Q: The target is wyosine [tRNA(Phe)-imidazoG37] synthetase, a radical SAM enzyme from Eubacteriales: MRIENANAELIFINSKGEALVNDKIGYIIDLIKDKGLPVRLLSNGYLLGRDEYIEIANRCDEVIGEIKTITEEDFQKIQRPIEGYTLNEYISNMVSFNKQYNGKFIFEVTIIKGYNDDEESIQKMKKIIKEISPDKIILERMEDERFKKKLGITDERFEEILKELLNS

The starting design is a 71-residue minibinder: SDDEDVDGMTPDELADKWMVDQDSNSSEVLSMVLDKRGAGEPEWRATDITPYLDDGGNETDKAKFLALIAN

Predicted structure:
Amino acid sequence: MRIENANAELIFINSKGEALVNDKIGYIIDLIKDKGLPVRLLSNGYLLGRDEYIEIANRCDEVIGEIKTITEEDFQKIQRPIEGYTLNEYISNMVSFNKQYNGKFIFEVTIIKGYNDDEESIQKMKKIIKEISPDKIILERMEDERFKKKLGITDERFEEILKELLNS
Amino acid sequence: SDDEDVDGMTPDELADKWMVDQDSNSSEVLSMVLDKRGAGEPEWRATDITPYLDDGGNETDKAKFLALIAN
């Protein structure tokens, strides 16, 4: 069959925590793909510097990597990585992974008002996006009413940032 | 009521609360949900497969997982 269904079903492995840590994740991915279903995996990139986990992620049709912080201080405070893991290592893992990945790499950027919405941060994000060379970017902001009032950017600012990041 | 509580919080307090809700940078898996999107359908269908991740997973959760991927 040479004709592909453009709207084919998709299984999104959406975990709280890091799915790649689970010793059954490779089995789960293989089982889904054996049924002919494409797989999307969300990963925080922690393990994407290790060959074993790179191999597992490569089995997925789509991988979403994300960034929520643009400084080492905020990375440690908000993303709370294991001791010794740095923002630069995190970015480098995504860059290296995508250089050899044959699937669709989606890069999700979350804007947090007062933390990473200033022009310097946006210019750093553009540089990171260029280095990663994702197939697609997704721009997110705080939409939940609990957080939106103090941490959410305006519609106008969101469109400005989106336009700027797409121009990279 | 939760909305009332957050109105009094500082940006730093809210960021801390949001991070707890996100837990996206954990070095462990806390839960796993399979979100399935049907062909041509906008809506995701979620199946919690967390119980299947344990060695002793129960047959109901395994059957839900297999049914999800079977169609």
């Amino acid at each position: 069959m040479r004709i592909e269904n453009a709207n084919a079903e998709l299984i999104f492995i959406n975990s709280k925590g890091e799915a790649l840590v689970n010793d059954k994740i490779g089995y789960i991915i293989d089982l889904i793909k054996d049924k002919g279903l494409p797989v999307r995996l969300l990963s925080n990139g922690y393990l994407l510097g290790r060959d074993e986990y790179i191999e597992i992620a490569n089995r997925c049709d789509e991988v979403i990597g994300e960034i929520k912080t643009i400084t080492e201080e905020d990375f440690q405070k908000i993303q709370r990585p294991i001791e010794g893991y740095t923002l630069n290592e995190y970015i480098s893992n995504m860059v290296s992974f995508n250089k050899q990945y044959n699937g669709k790499f989606i890069f999700e950027v979350t804007i947090i008002k007062g933390y990473n919405d200033d022009e310097e941060s946006i210019q750093k994000m553009k540089k990171i996006i260029k280095e990663i060379s994702p197939d697609k970017i997704i721009l997110e902001r705080m939409e939940d009413e609990r957080f939106k009032k103090k941490l959410g950017i305006t519609d106008e600012r969101f469109e400005e940032i989106l336009k700027e990041l797409l121009n990279s | 009521s939760d909305d009332e509580d957050v109105d009094g919080m500082t940006p730093d307090e809210l960021a801390d609360k949001w991070m707890v809700d996100q837990d996206s940078n954990s070095s462990e898996v806390l839960s796993m949900v399979l979100d399935k999107r049907g062909a041509g359908e906008p809506e995701w269908r979620a199946t919690d497969i967390t119980p299947y991740l344990d060695d002793g997973g129960n047959e109901t959760d395994k059957a839900k997982f297999l049914a999800l991927i079977a169609n």

Where do they meet?

A: In the model, the binder's strand pairs with the target's strand from Leu10 to Lys16. Its second helix lies against target Ile78, Tyr115 and Phe147, and its third against target Ile28, Leu31 and Ile32. All structures here, and all verdicts on binding, are computed rather than measured. Each trial is compared with the parent sequence, the best design so far.

Q: Should the binder's Ser24Phe + Ser27Asp variant bind worse than the starting design?

A: Yes, it is predicted to. Binder Ser24 hydrogen-bonds to target Asn44 and Lys68, while Ser27 only grazes the target. Phenylalanine lacks serine's hydroxyl, which may matter, but the variant has no reliable pose and neither substitution is tested alone.

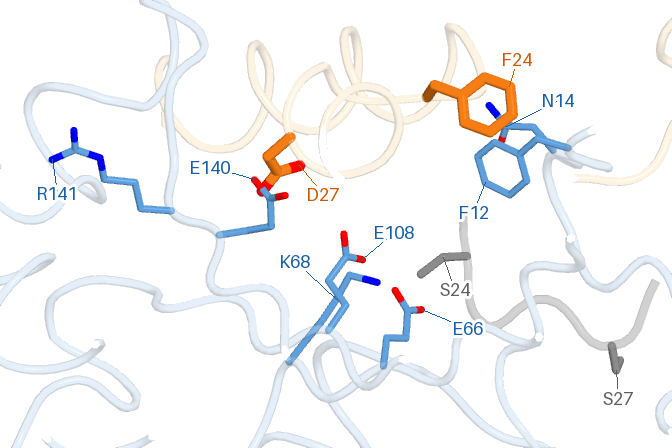
Ser24Phe + Ser27Asp overlaid on the parent's pose, with old side chains gray, new ones orange and target residues, including Glu66 and Lys68, blue. These views use one predicted model apiece and draw its polar contacts as dashes; the description keeps to bonds found in a majority of the models.

Q: Would Val29Ala strengthen the binder's grip?

A: No, the predicted grip weakens. This loop valine rests against target Asn22. Alanine may be too short to reach, though its placement is uncertain.

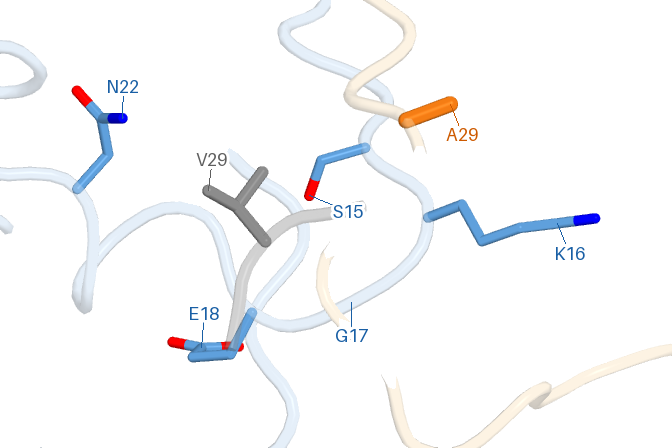
Val29Ala on the parent's pose, near target Glu18 and Asn22.

Q: Is Val33Thr + Asp54Pro beneficial, detrimental or neutral?

A: Detrimental, by prediction. Binder Val33 pairs backbones with target Asn14, and the loop's Asp54 brushes target Lys24. Threonine adds polarity and proline restricts the backbone, but without a dependable structure the cause stays open.

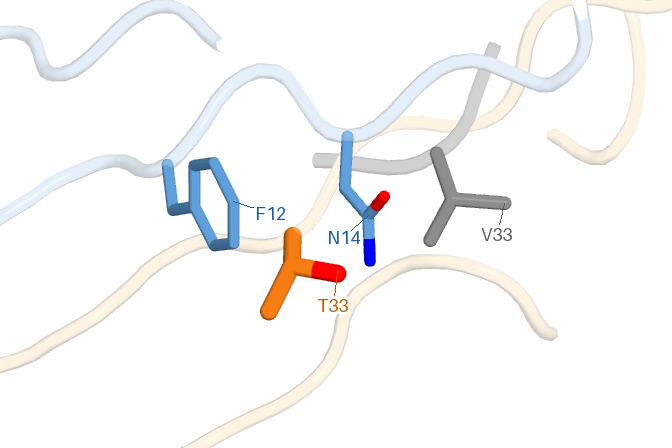
Val33Thr on the parent's pose, near target Phe12 and Asn14.

Q: Does Phe65Val improve complementarity?

A: No, computed binding worsens. Phe65, in the binder's third helix, covers target Ile28, Leu31 and Ile32. The new pose is uncertain, but valine probably fills too little of this hydrophobic patch.

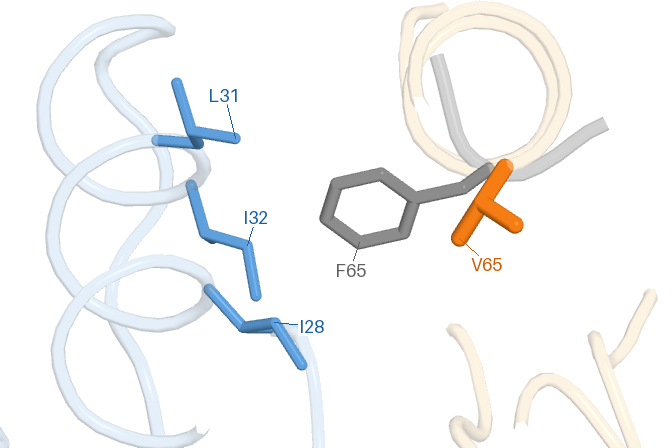
Phe65Val beside target Ile28, Leu31 and Ile32.

Q: With Val33Ala + Tyr52Phe, would the binder hold on more firmly?

A: No, less firmly in the prediction, with no clear pose. Binder Val33 pairs with target Asn14, while the loop's Tyr52 lies against target Tyr27 and makes a backbone hydrogen bond to target Lys24. Either alanine's weaker preference for strands or the lost hydroxyl could contribute.

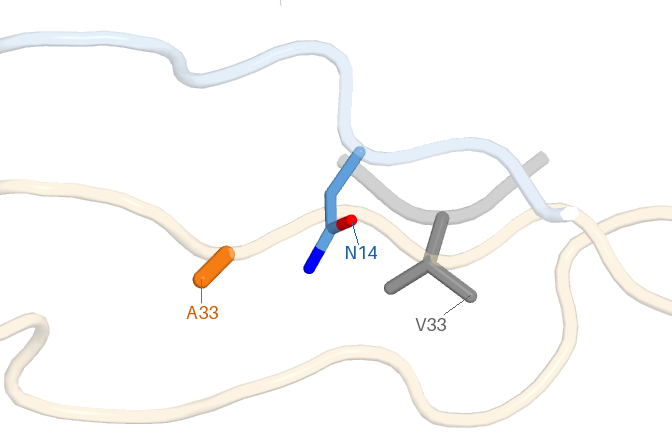
Val33Ala on the parent's pose, near target Asn14.

Q: Should Asn25Ser + Val33Met bind worse than the parent sequence?

A: Yes, worse binding is expected. The binder loop's Asn25 hydrogen-bonds to the backbone of target Gln79, which serine might not reach. But the strand residue opposite target Asn14 changes too, and the variant cannot be placed reliably.

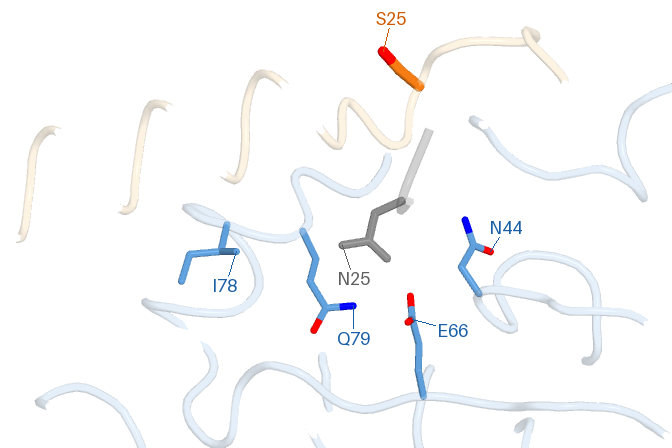
Asn25Ser beside target Asn44, Ile78 and Gln79.

Q: Would Leu14Phe tighten the grip?

A: No, it loosens the modelled grip. Leu14, in the binder's second helix, nestles among target Phe147, Lys150 and Leu151. A rigid ring may crowd that space, though no trustworthy pose confirms it.

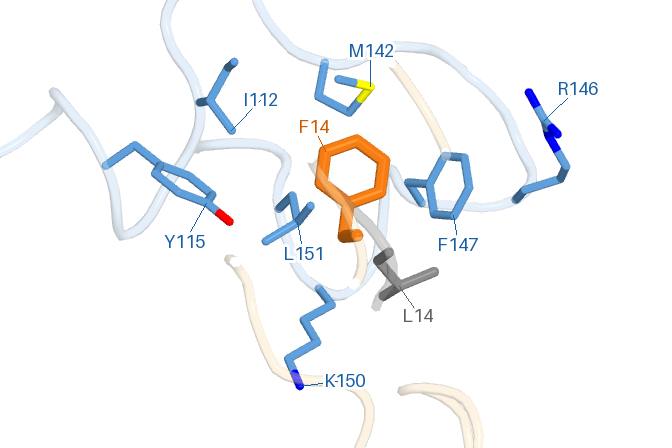
Leu14Phe among target Phe147, Lys150 and Leu151.

Q: How would you label Ala39Ile + Phe65Ile?

A: Detrimental to predicted binding, with the pose unresolved. The binder loop's Ala39 touches target Glu9, and Phe65 covers the hydrophobic patch. Losing the ring fits the Phe65Val result, but Ala39Ile may also contribute.

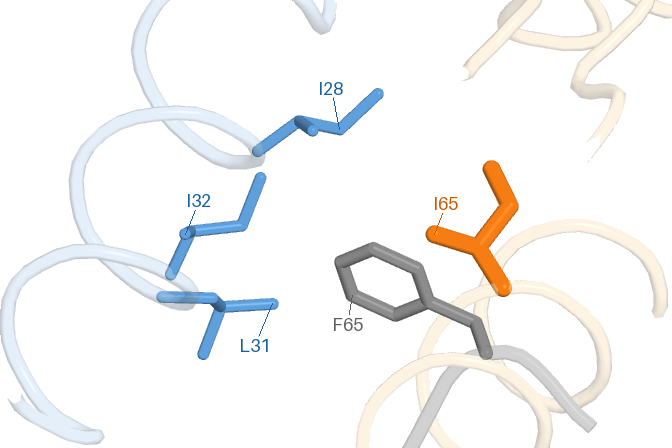
Phe65Ile beside target Ile28, Leu31 and Ile32.

Q: Does Met19Trp improve the fit?

A: No, computed binding is about unchanged, so methionine stays. From the second helix it touches target Ile78. Tryptophan also reaches target Lys68 and Gln79 and hydrogen-bonds to the target's backbone, yet the extra contacts bring no evident benefit.

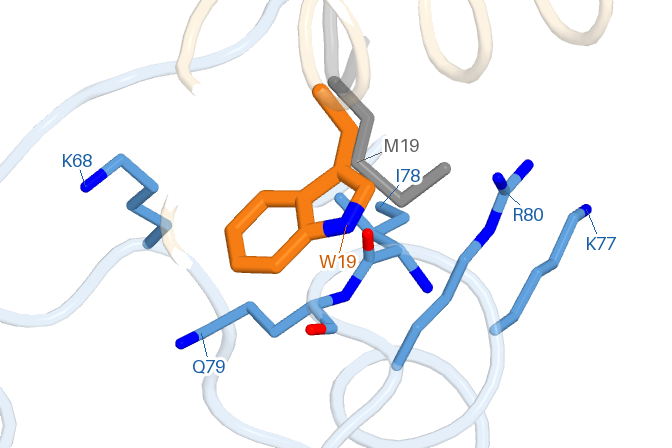
Met19Trp beside target Lys68, Ile78 and Gln79.

Q: Would Gly38Ile give a firmer hold?

A: Yes, a firmer hold is predicted, and the substitution is kept. This strand glycine scarcely meets the target, whereas isoleucine lies against target Asn7 and Ala8. Its branched side chain may also steady the strand. Nearby, binder Arg37 gains a salt bridge and backbone pairing with target Glu9.

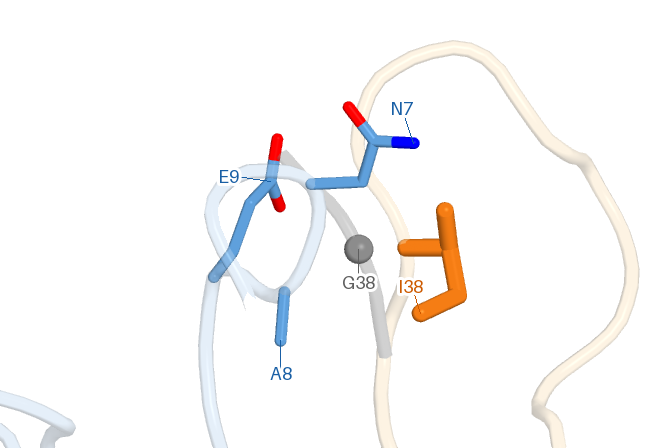
Gly38Ile beside target Asn7, Ala8 and Glu9.

Q: Should Asp23Gly + Asp35Glu bind worse than this parent sequence?

A: No, it is predicted to bind better, and both carry forward. Binder loop position 23 makes little contact either way. On the strand, Glu35 preserves aspartate's hydrogen bonds to target Phe12 and Asn14 and adds packing against the latter. Its extra length may help, as may glycine's flexibility, although binder Arg37 loses its bonds to target Glu9.

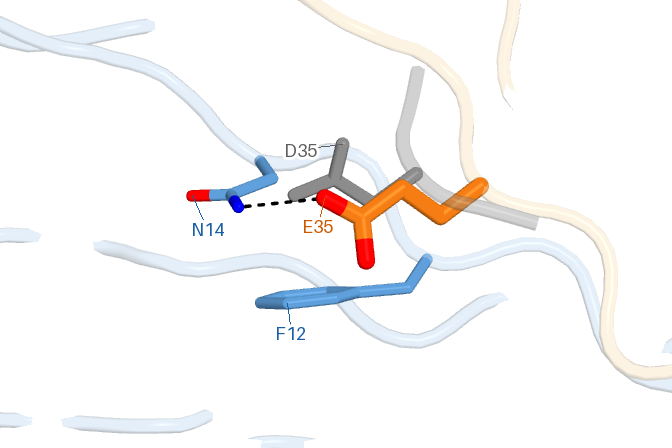
Asp35Glu beside target Phe12 and Asn14.

Q: Would Ser27Leu + Asp61Ile strengthen the grip?

A: Yes, predicted binding strengthens greatly, and both join the parent sequence. Neither old residue has a steady target contact. Now the binder loop's Leu27 meets target Tyr46 and Leu47, and Ile61 in the third helix meets target Lys24. Burying more nonpolar surface probably helps, though the credit belongs to the pair.

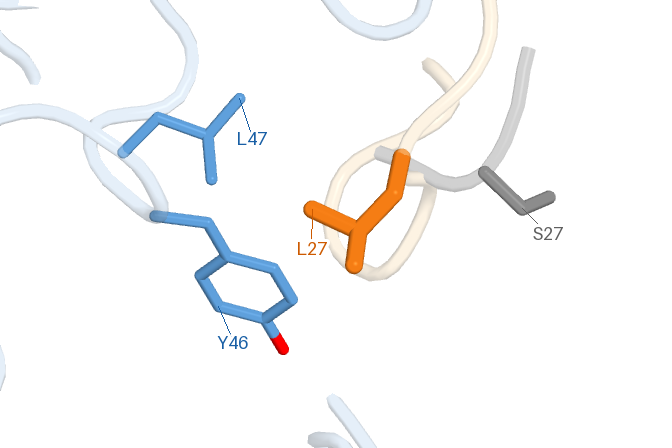
Ser27Leu beside target Tyr46 and Leu47.

Q: Is Arg37Met beneficial, detrimental or neutral?

A: Strongly detrimental in the prediction. On the binder's strand, Arg37 pairs backbones with target Leu10 and lies across target Leu10 and Phe12. Methionine could in principle do both, so the charged tip may matter, but the variant has no reliable pose to explain so large a loss.

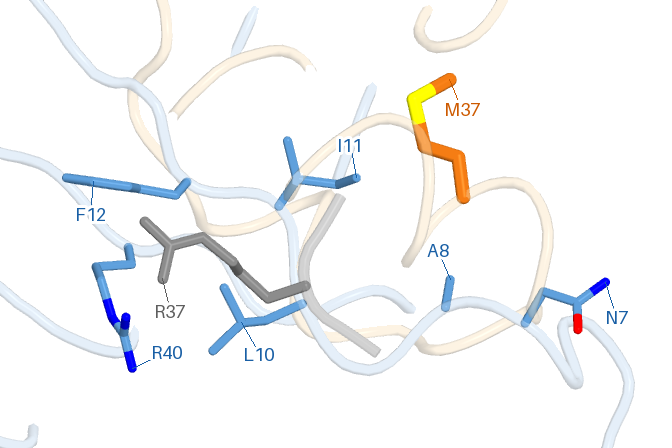
Arg37Met on the parent's pose, near target Leu10, Phe12 and Arg40.

Q: Does Lys36Ala improve complementarity?

A: Yes, computed binding improves, and alanine is kept. This strand lysine rests on target Ile11, which alanine hardly reaches. The benefit may be indirect: binder Arg37 regains its salt bridge with target Glu9, and binder Ile38 settles against target Ala6 and Ala8.

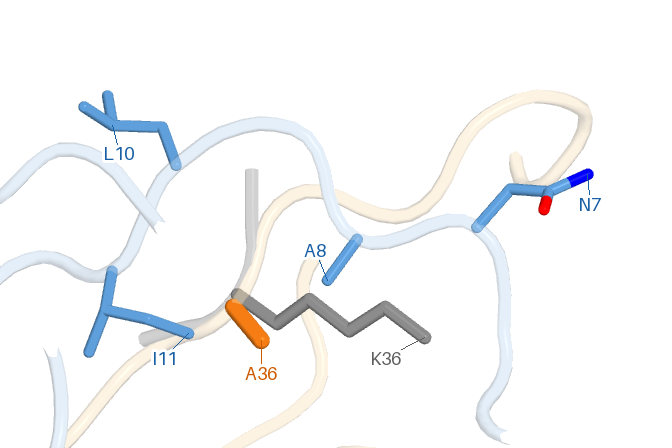
Lys36Ala beside target Leu10 and Ile11.

Q: With Ala15Phe + Leu30Ile, would the binder hold more firmly?

A: No, about as firmly by prediction, so neither is kept. In the second helix, phenylalanine adds target Thr69 and Ile112 to alanine's contacts with Ile78 and Tyr115. On the strand, isoleucine keeps the pairing with target Lys16 and also touches Gly17. These contacts don't explain the lack of gain.

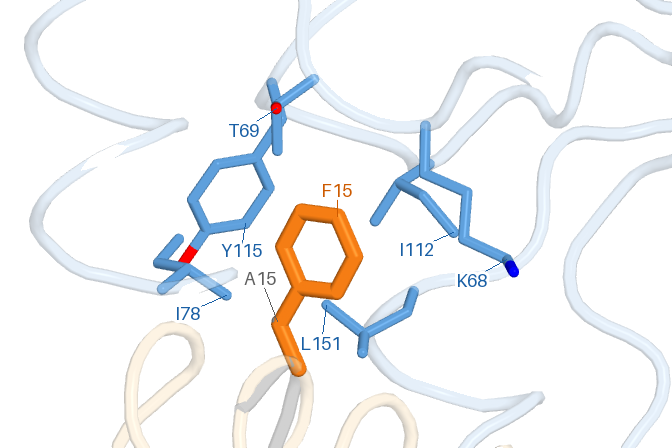
Ala15Phe among target Thr69, Ile78, Ile112 and Tyr115.

Q: Should Asp16Glu bind worse than the parent sequence?

A: No, about the same is expected, and aspartate stays. Either acid forms a salt bridge from the second helix to target Arg80, which may be why losing contact with target Ile78 matters little.

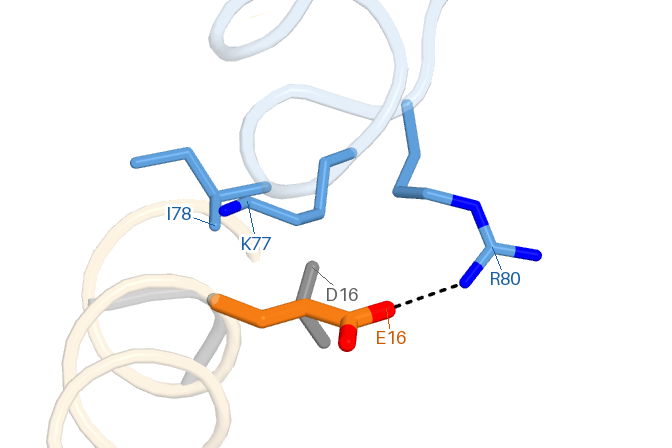
Asp16Glu beside target Ile78 and Arg80.

Q: Would Asp21Asn strengthen the grip?

A: No, modelled binding stays roughly level, and the parent sequence stands. This second-helix position loses its salt bridge to target Arg146, but binder Lys17 also no longer sits near that like charge. The effects may offset each other.

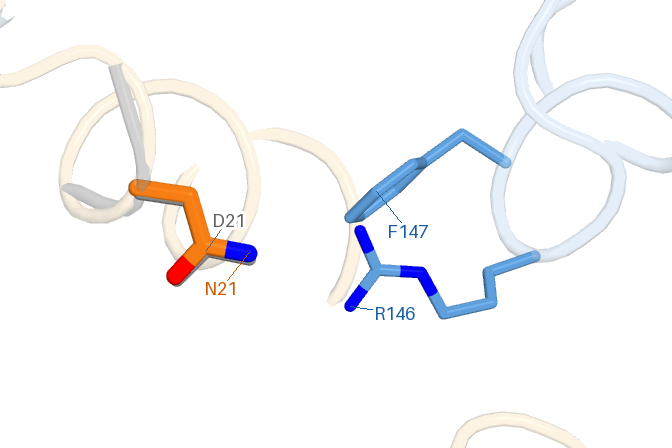
Asp21Asn beside target Arg146 and Phe147.

Q: Which design is best overall?

A: The one carrying Asp23Gly + Ser27Leu + Asp35Glu + Lys36Ala + Gly38Ile + Asp61Ile, predicted to bind far better than the start: SDDEDVDGMTPDELADKWMVDQGSNSLEVLSMVLEARIAGEPEWRATDITPYLDDGGNETIKAKFLALIAN

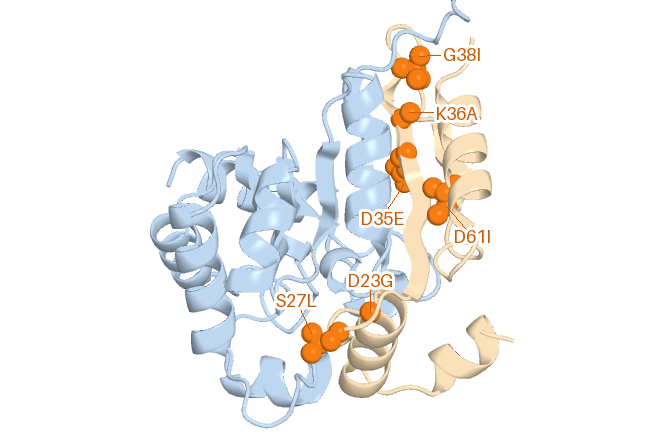
The final complex, with the target pale blue, the binder pale orange and side chains that differ from the start as orange spheres.

Q: What does this target want from a binder?

A: The predictions favor a paired strand flanked by nonpolar packing. On the binder's strand, they favor small Ala36, positively charged Arg37 near target Glu9, and branched Ile38. Elsewhere they favor binder Leu14 against target Phe147 and Leu151, binder Val29 against target Asn22, and the large ring of binder Phe65 over target Leu31 and Ile32. The binder's hydrophobic Leu27 and Ile61 are supported only as a pair, as are Gly23 and Glu35.

They argue against shrinking binder positions 29 or 65, putting phenylalanine at 14, or putting methionine at 37. Binder Ser24, Asn25 and Val33 deserve caution, though they change only in paired trials. Larger rings at 15 or 19 add contacts without a predicted gain in the variants tried.